Minibinder design against an alphaproteobacterial PAS domain-containing protein

A phenylalanine on one of the target's helices was the most distinctive residue of this site, touched by five side chains of the 64-residue starting minibinder. The target was a PAS domain-containing protein from Alphaproteobacteria, possibly just one domain of it.

Target sequence: MQLETDAVLGSTTLNAMYAYWIGIKGGNEIPLRRDLDPTEIGPVLLPYSLLADVDTRTQSVRHRVVGTNFTDFFGRDITGMELSTVLEGNYLEFIRGLYMLACEQRVAVVSHSRFRWDQGRLVKASRLMMPLSKDGSRSDMCYTCQVFETGEGPMPPQVFIASDGATADGSPSQSAWEDVSQKFSHLSADVI

Starting binder: MSISEDFDVKQTDLVILKFPKEKIEELKEYLKRKISNPDVSETQKQLSRRILDAIESGNVKKLN

A model of the two together, with the target as the first chain:
Amino acid sequence: MQLETDAVLGSTTLNAMYAYWIGIKGGNEIPLRRDLDPTEIGPVLLPYSLLADVDTRTQSVRHRVVGTNFTDFFGRDITGMELSTVLEGNYLEFIRGLYMLACEQRVAVVSHSRFRWDQGRLVKASRLMMPLSKDGSRSDMCYTCQVFETGEGPMPPQVFIASDGATADGSPSQSAWEDVSQKFSHLSADVI
Amino acid sequence: MSISEDFDVKQTDLVILKFPKEKIEELKEYLKRKISNPDVSETQKQLSRRILDAIESGNVKKLN
């Protein structure tokens, strides 16, 4: 079985996590934190996972669970650290803006960024941010799946918003993903 | 540990998933509030502006 989302998100890792998030949310707008089960996510996907507390009132983001892919990239364990102690400048504000968007609008967000990291190394980051709720009353957590890559590879296409045509339970319809898949069919498989 | 100070939001693509069609107007209003809020950083305004431009230029596909 091949999920249509493989081409859309440009990474089988991101597509797998999106399918998981969709599955656990059921008919709710976003999942509960307690429905997120690390044993179901598994050892292949967990390294790419980051779970954060998000307070949209103060715009604070605090890392709670950090997969080894992030630890390797940052060269240190960022568990417990607030976002502004990990990132700085325009990239900090961009990532903070994505967290606020995902949580305030209760939407899953994919972004593909190219930036120069520490001493000029060029990095491509593909990230999927998926809001959660601790107790169902508000969106106050975000689950991020992110893949890092180095090099000069092609940039993904322009900003694009998929109206998801989702069923009542929030699952994307097959035809909805076929249209989005066409727009992203050229995204690099190197991310995986 | 740092990312270059010249990071540019225009060098990023954004796809918003799991977004019911009936919430497009709500998203537009959210983005306009961010753009017009003097306490919001210029980078976050640029992010919001880029998303709003995509919506208004018809880069939102009807998925059915």

That phenylalanine was target F94. The binder's first strand paired with target strands around V110 and F160, while its two helices lay against the target helix spanning N90 to Q105. Binding was never measured; all structures and outcomes here were computed. Each round mutated the baseline, the best binder up to that point.

Round 1 introduced M1L, L27A and K61N. In this variant, the predicted interaction with the target was weakened. L1 still lay against target W117, but A27 in the first helix hardly reached target Q105, and N61 gave up the lysine's contacts with target D179 and K183. Either loss could have been responsible. The baseline stayed.

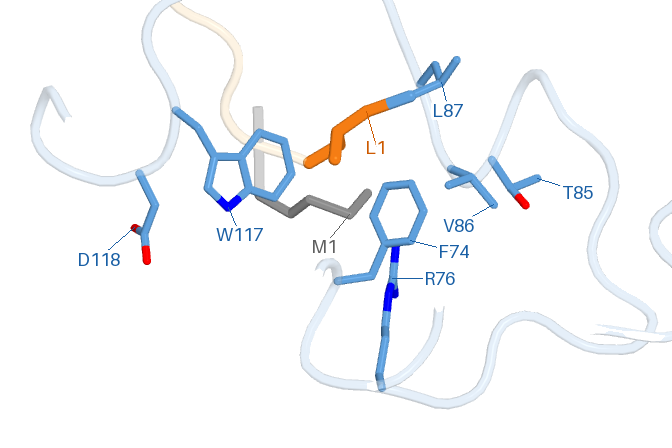
M1L near target W117 and D118, with the old side chain gray, the new one orange and target residues blue. In every panel, a dashed line is a polar contact in that particular model; the text counts only contacts that most of the models share.

Round 2 brought I3F and K21E, which were predicted to make the binder more potent than the baseline. In the N-terminal loop, F3 kept the contacts with target Y91, F115 and W117 and added L87. E21, like the lysine, only grazed target S163. Binder N59 and K61 also gained backbone hydrogen bonds to target I161. Neither mutation could be credited alone, and both entered the baseline.

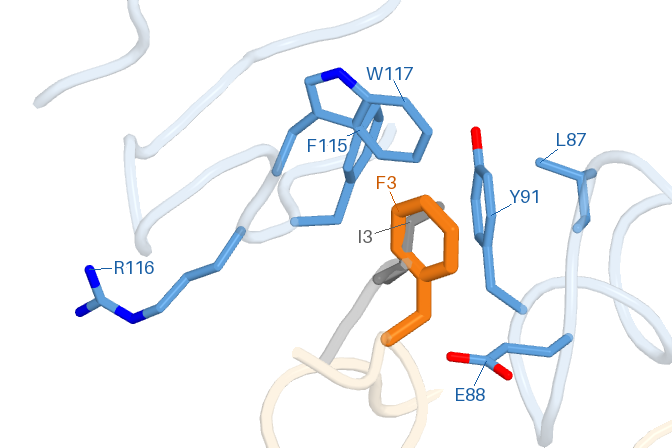
I3F among target L87, Y91, F115 and W117.

Round 3 combined F7Y, L27T and L47F. Next to the baseline, the variant was predicted to bind far worse and was dropped. Y7 kept its neighbors, and T27 added a hydrogen bond to target Q105. In the second helix, F47 left target G97 and L98 for F94, suggesting that a ring fitted poorly where leucine had sat.

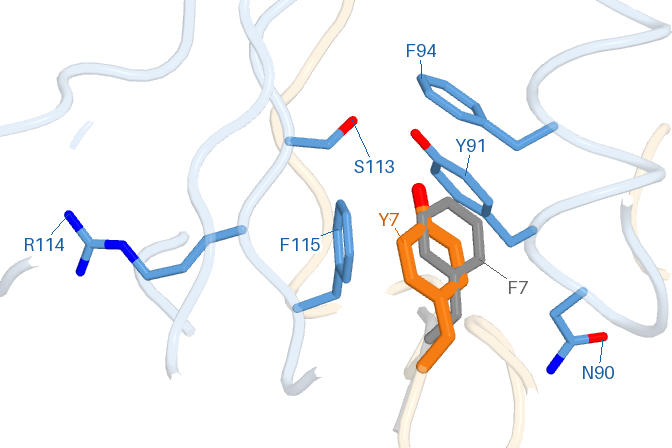
F7Y beside target N90, Y91 and F94.

With round 4's L14I and K18R in place, modelled binding was about the same as for the baseline. In the first strand, I14 stayed against target V159 and added a backbone hydrogen bond to Q158. R18 kept the salt bridge to target D164 and reached the backbone of G170. The extra bonds brought no clear benefit, and neither mutation was kept.

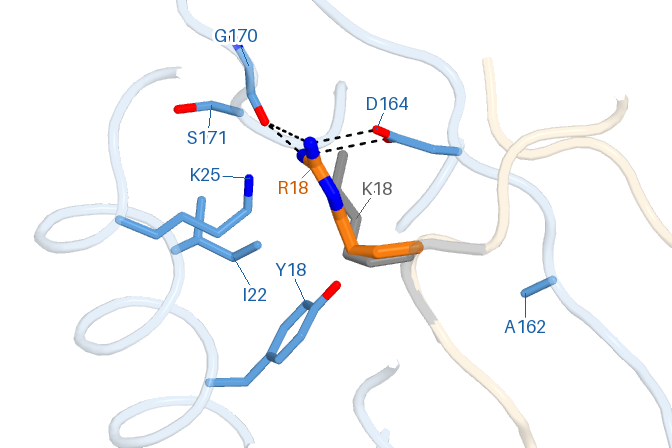
K18R near target Y18, I22, D164 and G170.

Round 5 tried L14F, L27V and Y30G. Predicted binding was severely impaired, and the variant was set aside. F14 lost the backbone bond to target F160, and V27 scarcely reached target Q105. Glycine, a poor helix former, removed the tyrosine's packing against target L101 and its hydrogen bond to E104. The binder shifted, plausibly because both strand and helix lost their grip.

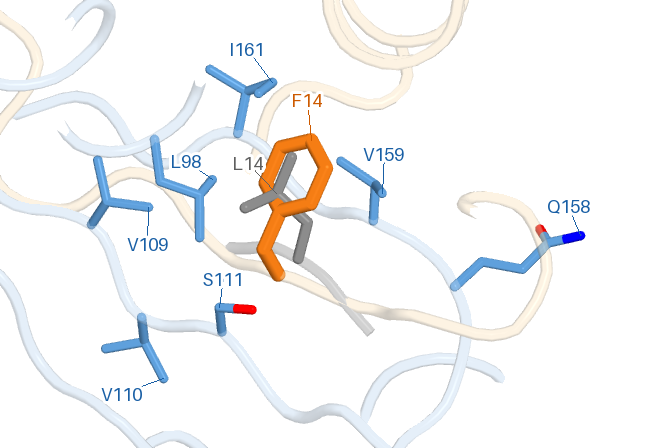
L14F near target L98, V159 and I161.

Applied to the baseline in round 6, L17F, F19Q and L47A were predicted to disfavor binding and were discarded. F17 touched more of the target, including L9, but lost its backbone bond to A108. Loop residue Q19 let go of target I161, and A47 no longer reached target G97 and L98. Wider contact at one position apparently could not offset these losses.

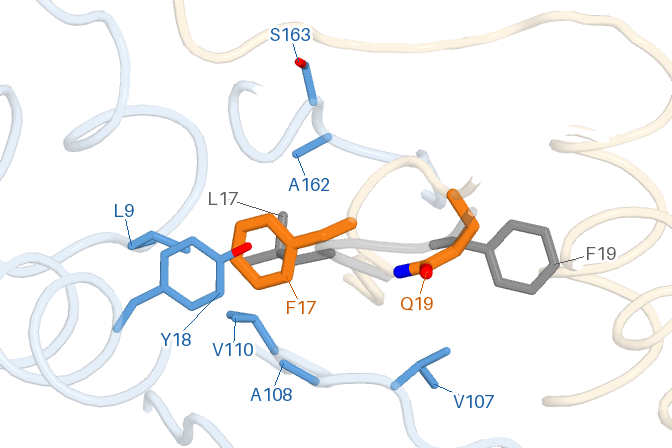
L17F and F19Q near target L9, Y18, V107 and A108.

In round 7's variant, F7Q with Q44H, the computed interaction was greatly weakened. Q7 withdrew from target N90, Y91 and F94, a largely aromatic patch suited to a nonpolar ring. In the second helix, H44 lost the glutamine's hydrogen bonds to target Q59 and E93. The binder moved, and the baseline was retained.

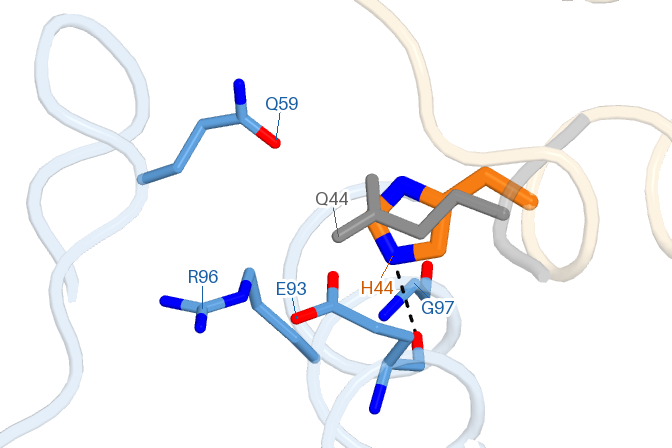
Q44H beside target Q59, E93 and G97.

Round 8 made F3I, D13Y and L14I, which the prediction suggested would render the binder more potent. I3 restored the original residue and gave up target L87. Y13 kept the strand pairing with target H112 while adding contacts with Q158 and F160 and a hydrogen bond to the V8 backbone. I14 reached target F94. Since L14I had been in a neutral variant earlier, the tyrosine was a plausible, though unisolated, contributor. All three were carried forward.

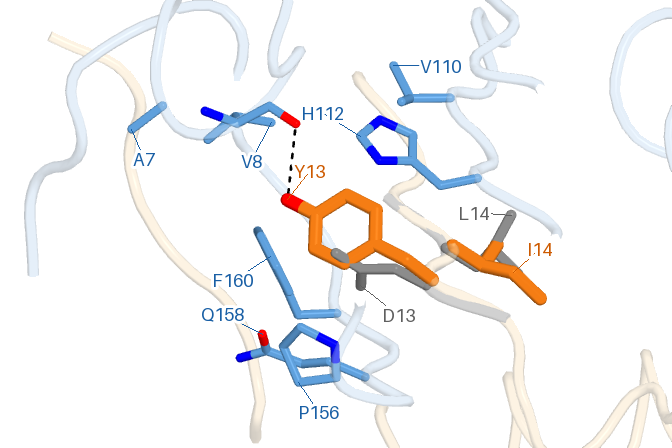
D13Y and L14I near target V8, H112, Q158 and F160.

Round 9 changed the binder's C-terminal loop with N59K and K61P. The variant was expected to bind much worse than the baseline and was not kept. N59 had hydrogen-bonded to the backbone at target V159 and I161, whereas K59 found no stable partner. P61 touched target F160 but lost both of the lysine's backbone bonds. The loop seemed to have loosened from the target strand.

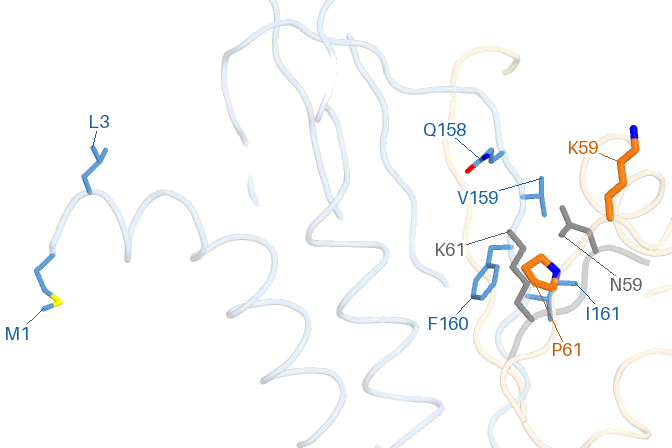
K61P and N59K near target L3, V159, F160 and I161.

With V15K, L17Q and N59S in round 10, predicted binding was far weaker than for the baseline, which stood. No reliable arrangement of the complex emerged, so the new contacts were unknown. V15 had rested on target V8 and F160, and L17 on target Y18, A108 and V110. Charged or polar replacements probably suited these nonpolar surfaces badly.

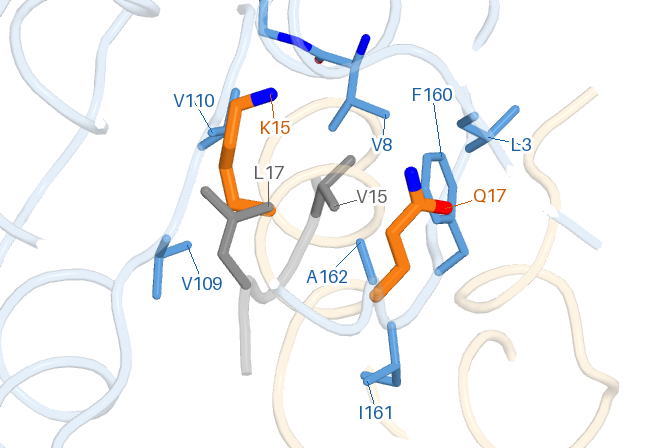
V15K and L17Q, laid onto the earlier design's pose, near target V8, L9, V110 and F160.

Round 11 tested Y13K, V15A and T43V. Predicted binding was essentially unchanged, as was the baseline. K13 and A15 preserved the backbone pairing with target H112 and V110, and K13 lay along target M155 and P156. In the second helix, V43 lost the hydrogen bond to target N90 but kept the threonine's packing. Neither that bond nor the ring at 13 appeared essential.

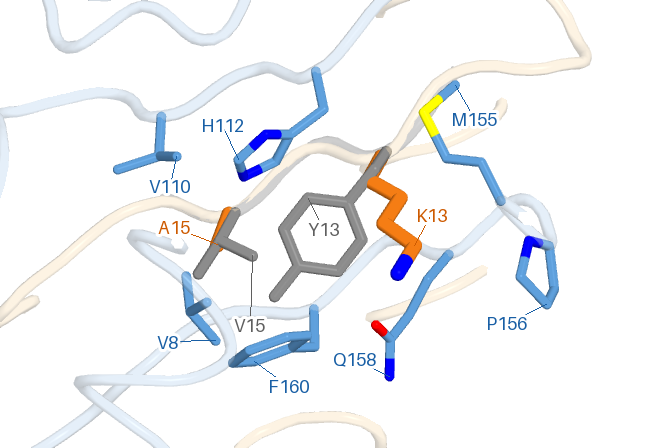
Y13K and V15A near target V8, H112, P156 and F160.

Round 12's T43S and I51M, both in the second helix, strongly disfavored binding in the model and were dropped. S43 kept the hydrogen bond to target N90 but lost contact with F94, while M51 moved from target V159 to L101. Together with the valine result, this suggested that branched shape mattered more than a hydroxyl at 43, though I51M could also explain the decline.

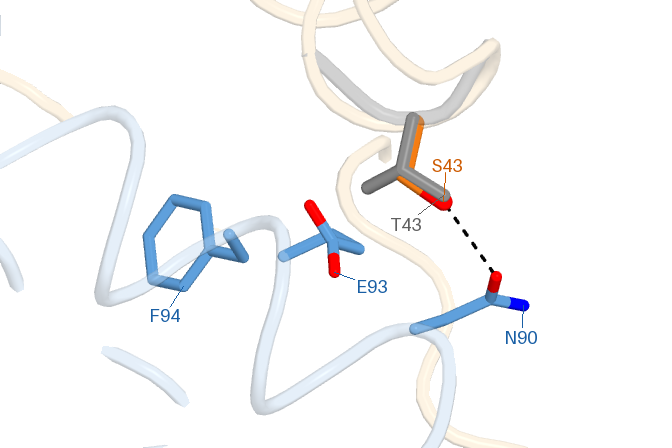
T43S beside target N90, E93 and F94.

Round 13 introduced T12Y, I51Y and N64Y. The predicted interaction was much weakened, and the baseline held. Y12 lost the threonine's contacts with target F94, S113 and Q158, while Y51 stayed on target V159. At the C-terminus, Y64 traded hydrogen bonds to target L3 and E4 for contact with P172. The binder shifted, perhaps unable to accommodate the larger rings.

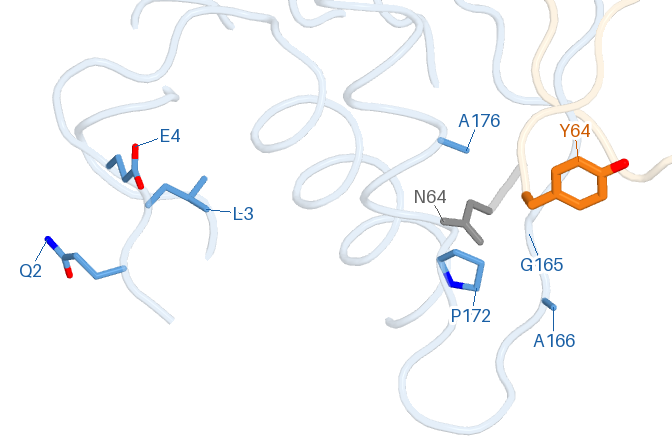
N64Y near target L3, E4 and P172.

Round 14 combined K23R, K34R and K61P, predicted to make the binder more potent. Salt bridges to target E29 and E104 gave way to hydrogen bonds, from loop residue R23 to target Q105 and from helix residue R34 to target Q59. R23 also sat near the like-charged target R106. P61 nestled against target M1, L3, F160 and A162. Proline was thus compatible with a gain, pointing to N59K as the likelier problem in round 9. All three joined the baseline.

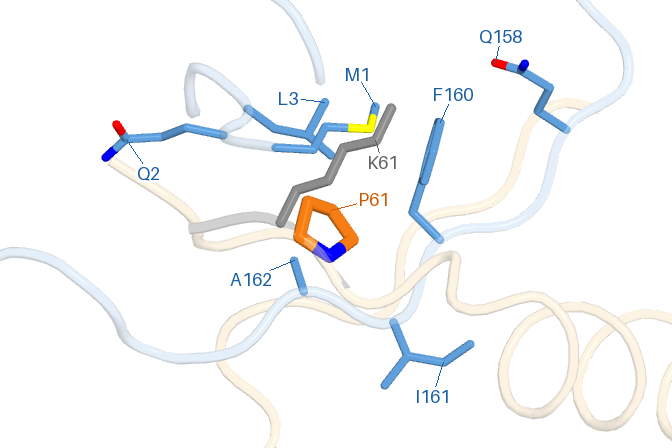
K61P among target M1, L3, F160 and A162.

Round 15 tried F7V, I14W and L63Q. Next to the baseline, the variant was modelled as binding far worse and was discarded. V7 left target Y91 and F94, and W14 paired with target H112 instead of Q158 and F160, suggesting a displaced strand. In the second strand, Q63 lost the leucine's hold on target L3, T5 and A162. The whole binder sat differently.

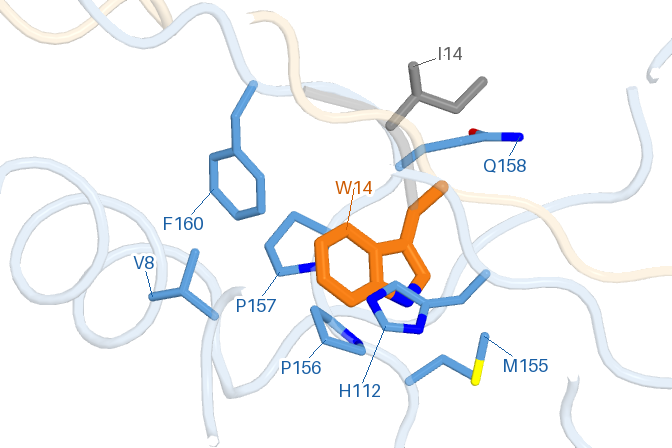
I14W near target H112, M155, P156 and P157.

With K18I, Q44V and V60I in round 16, expected binding was much weaker than for the baseline, which was kept. I18 bonded to the backbone of target A108 instead of A162, and V44 could not make the glutamine's hydrogen bonds to target Q59 and E93. I60 remained peripheral. The binder shifted, and its I3 left target Y91 and F115, so the disruption appeared to spread.

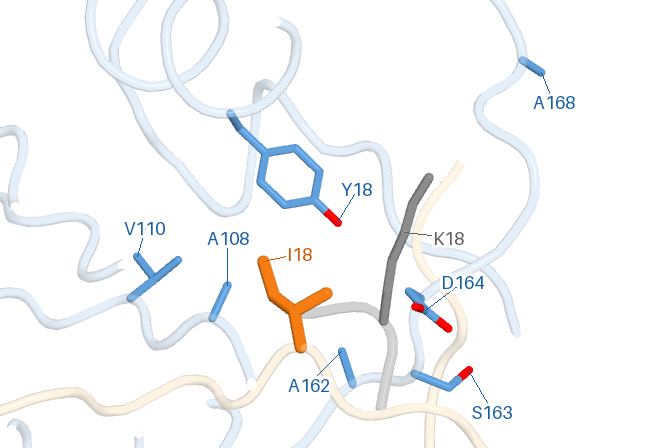
K18I near target Y18, A108, A162 and D164.

Round 17 made E21D, L63K and N64L. Predicted binding was impaired, and the variant was not adopted. D21 kept the hydrogen bond to target S163, but K63 and L64 made no lasting contacts. The binder's second strand had paired with the target's N-terminal residues, and losing that pairing was the likely cost.

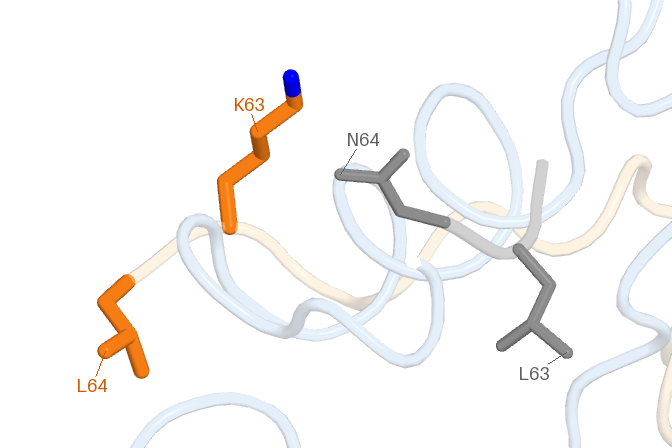
N64L and L63K, with the old binder laid onto the new pose and no target residue close enough to draw.

The best design overall came from round 14 and carried D13Y, L14I, K21E, K23R, K34R and K61P. It was predicted to bind far better than the starting binder, with a confidently modelled interface.

Final binder: MSISEDFDVKQTYIVILKFPEERIEELKEYLKRRISNPDVSETQKQLSRRILDAIESGNVPKLN

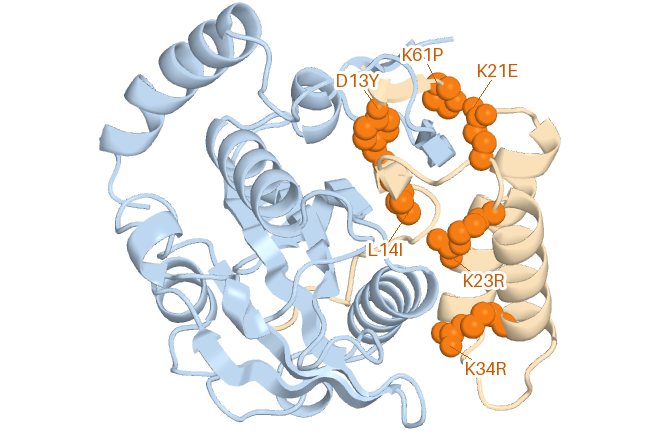
The final complex, with the target pale blue, the binder pale orange and side chains that differ from the start as orange spheres.

Because mutations always came in groups, preferences at single positions were inferences. The predictions favored a binder whose first strand, residues 12 to 18, paired with the target around A108 to H112 and Q158 to A162, with isoleucine or leucine at 14 and nonpolar residues at 15 to 17. Around target F94 they favored phenylalanine at binder position 7, threonine or valine at 43 and leucine at 47, with glutamine at 44 to bond to target Q59 and E93. Binder L27 and Y30 covered the end of that target helix, and I51 met target V159 and I161. At the binder's C-terminus, the predictions favored N59, P61, L63 and N64, which held target V159 to S163 and the target's N-terminal strand.

Binder positions 3, 13 and 18 tolerated some variation. The predictions argued against aromatic rings at 12, 14, 47 and 51, polar replacements at 7, 17 and 63, lysine at 15, smaller residues at 27 and 30, and replacing the amides at 44, 59 and 64.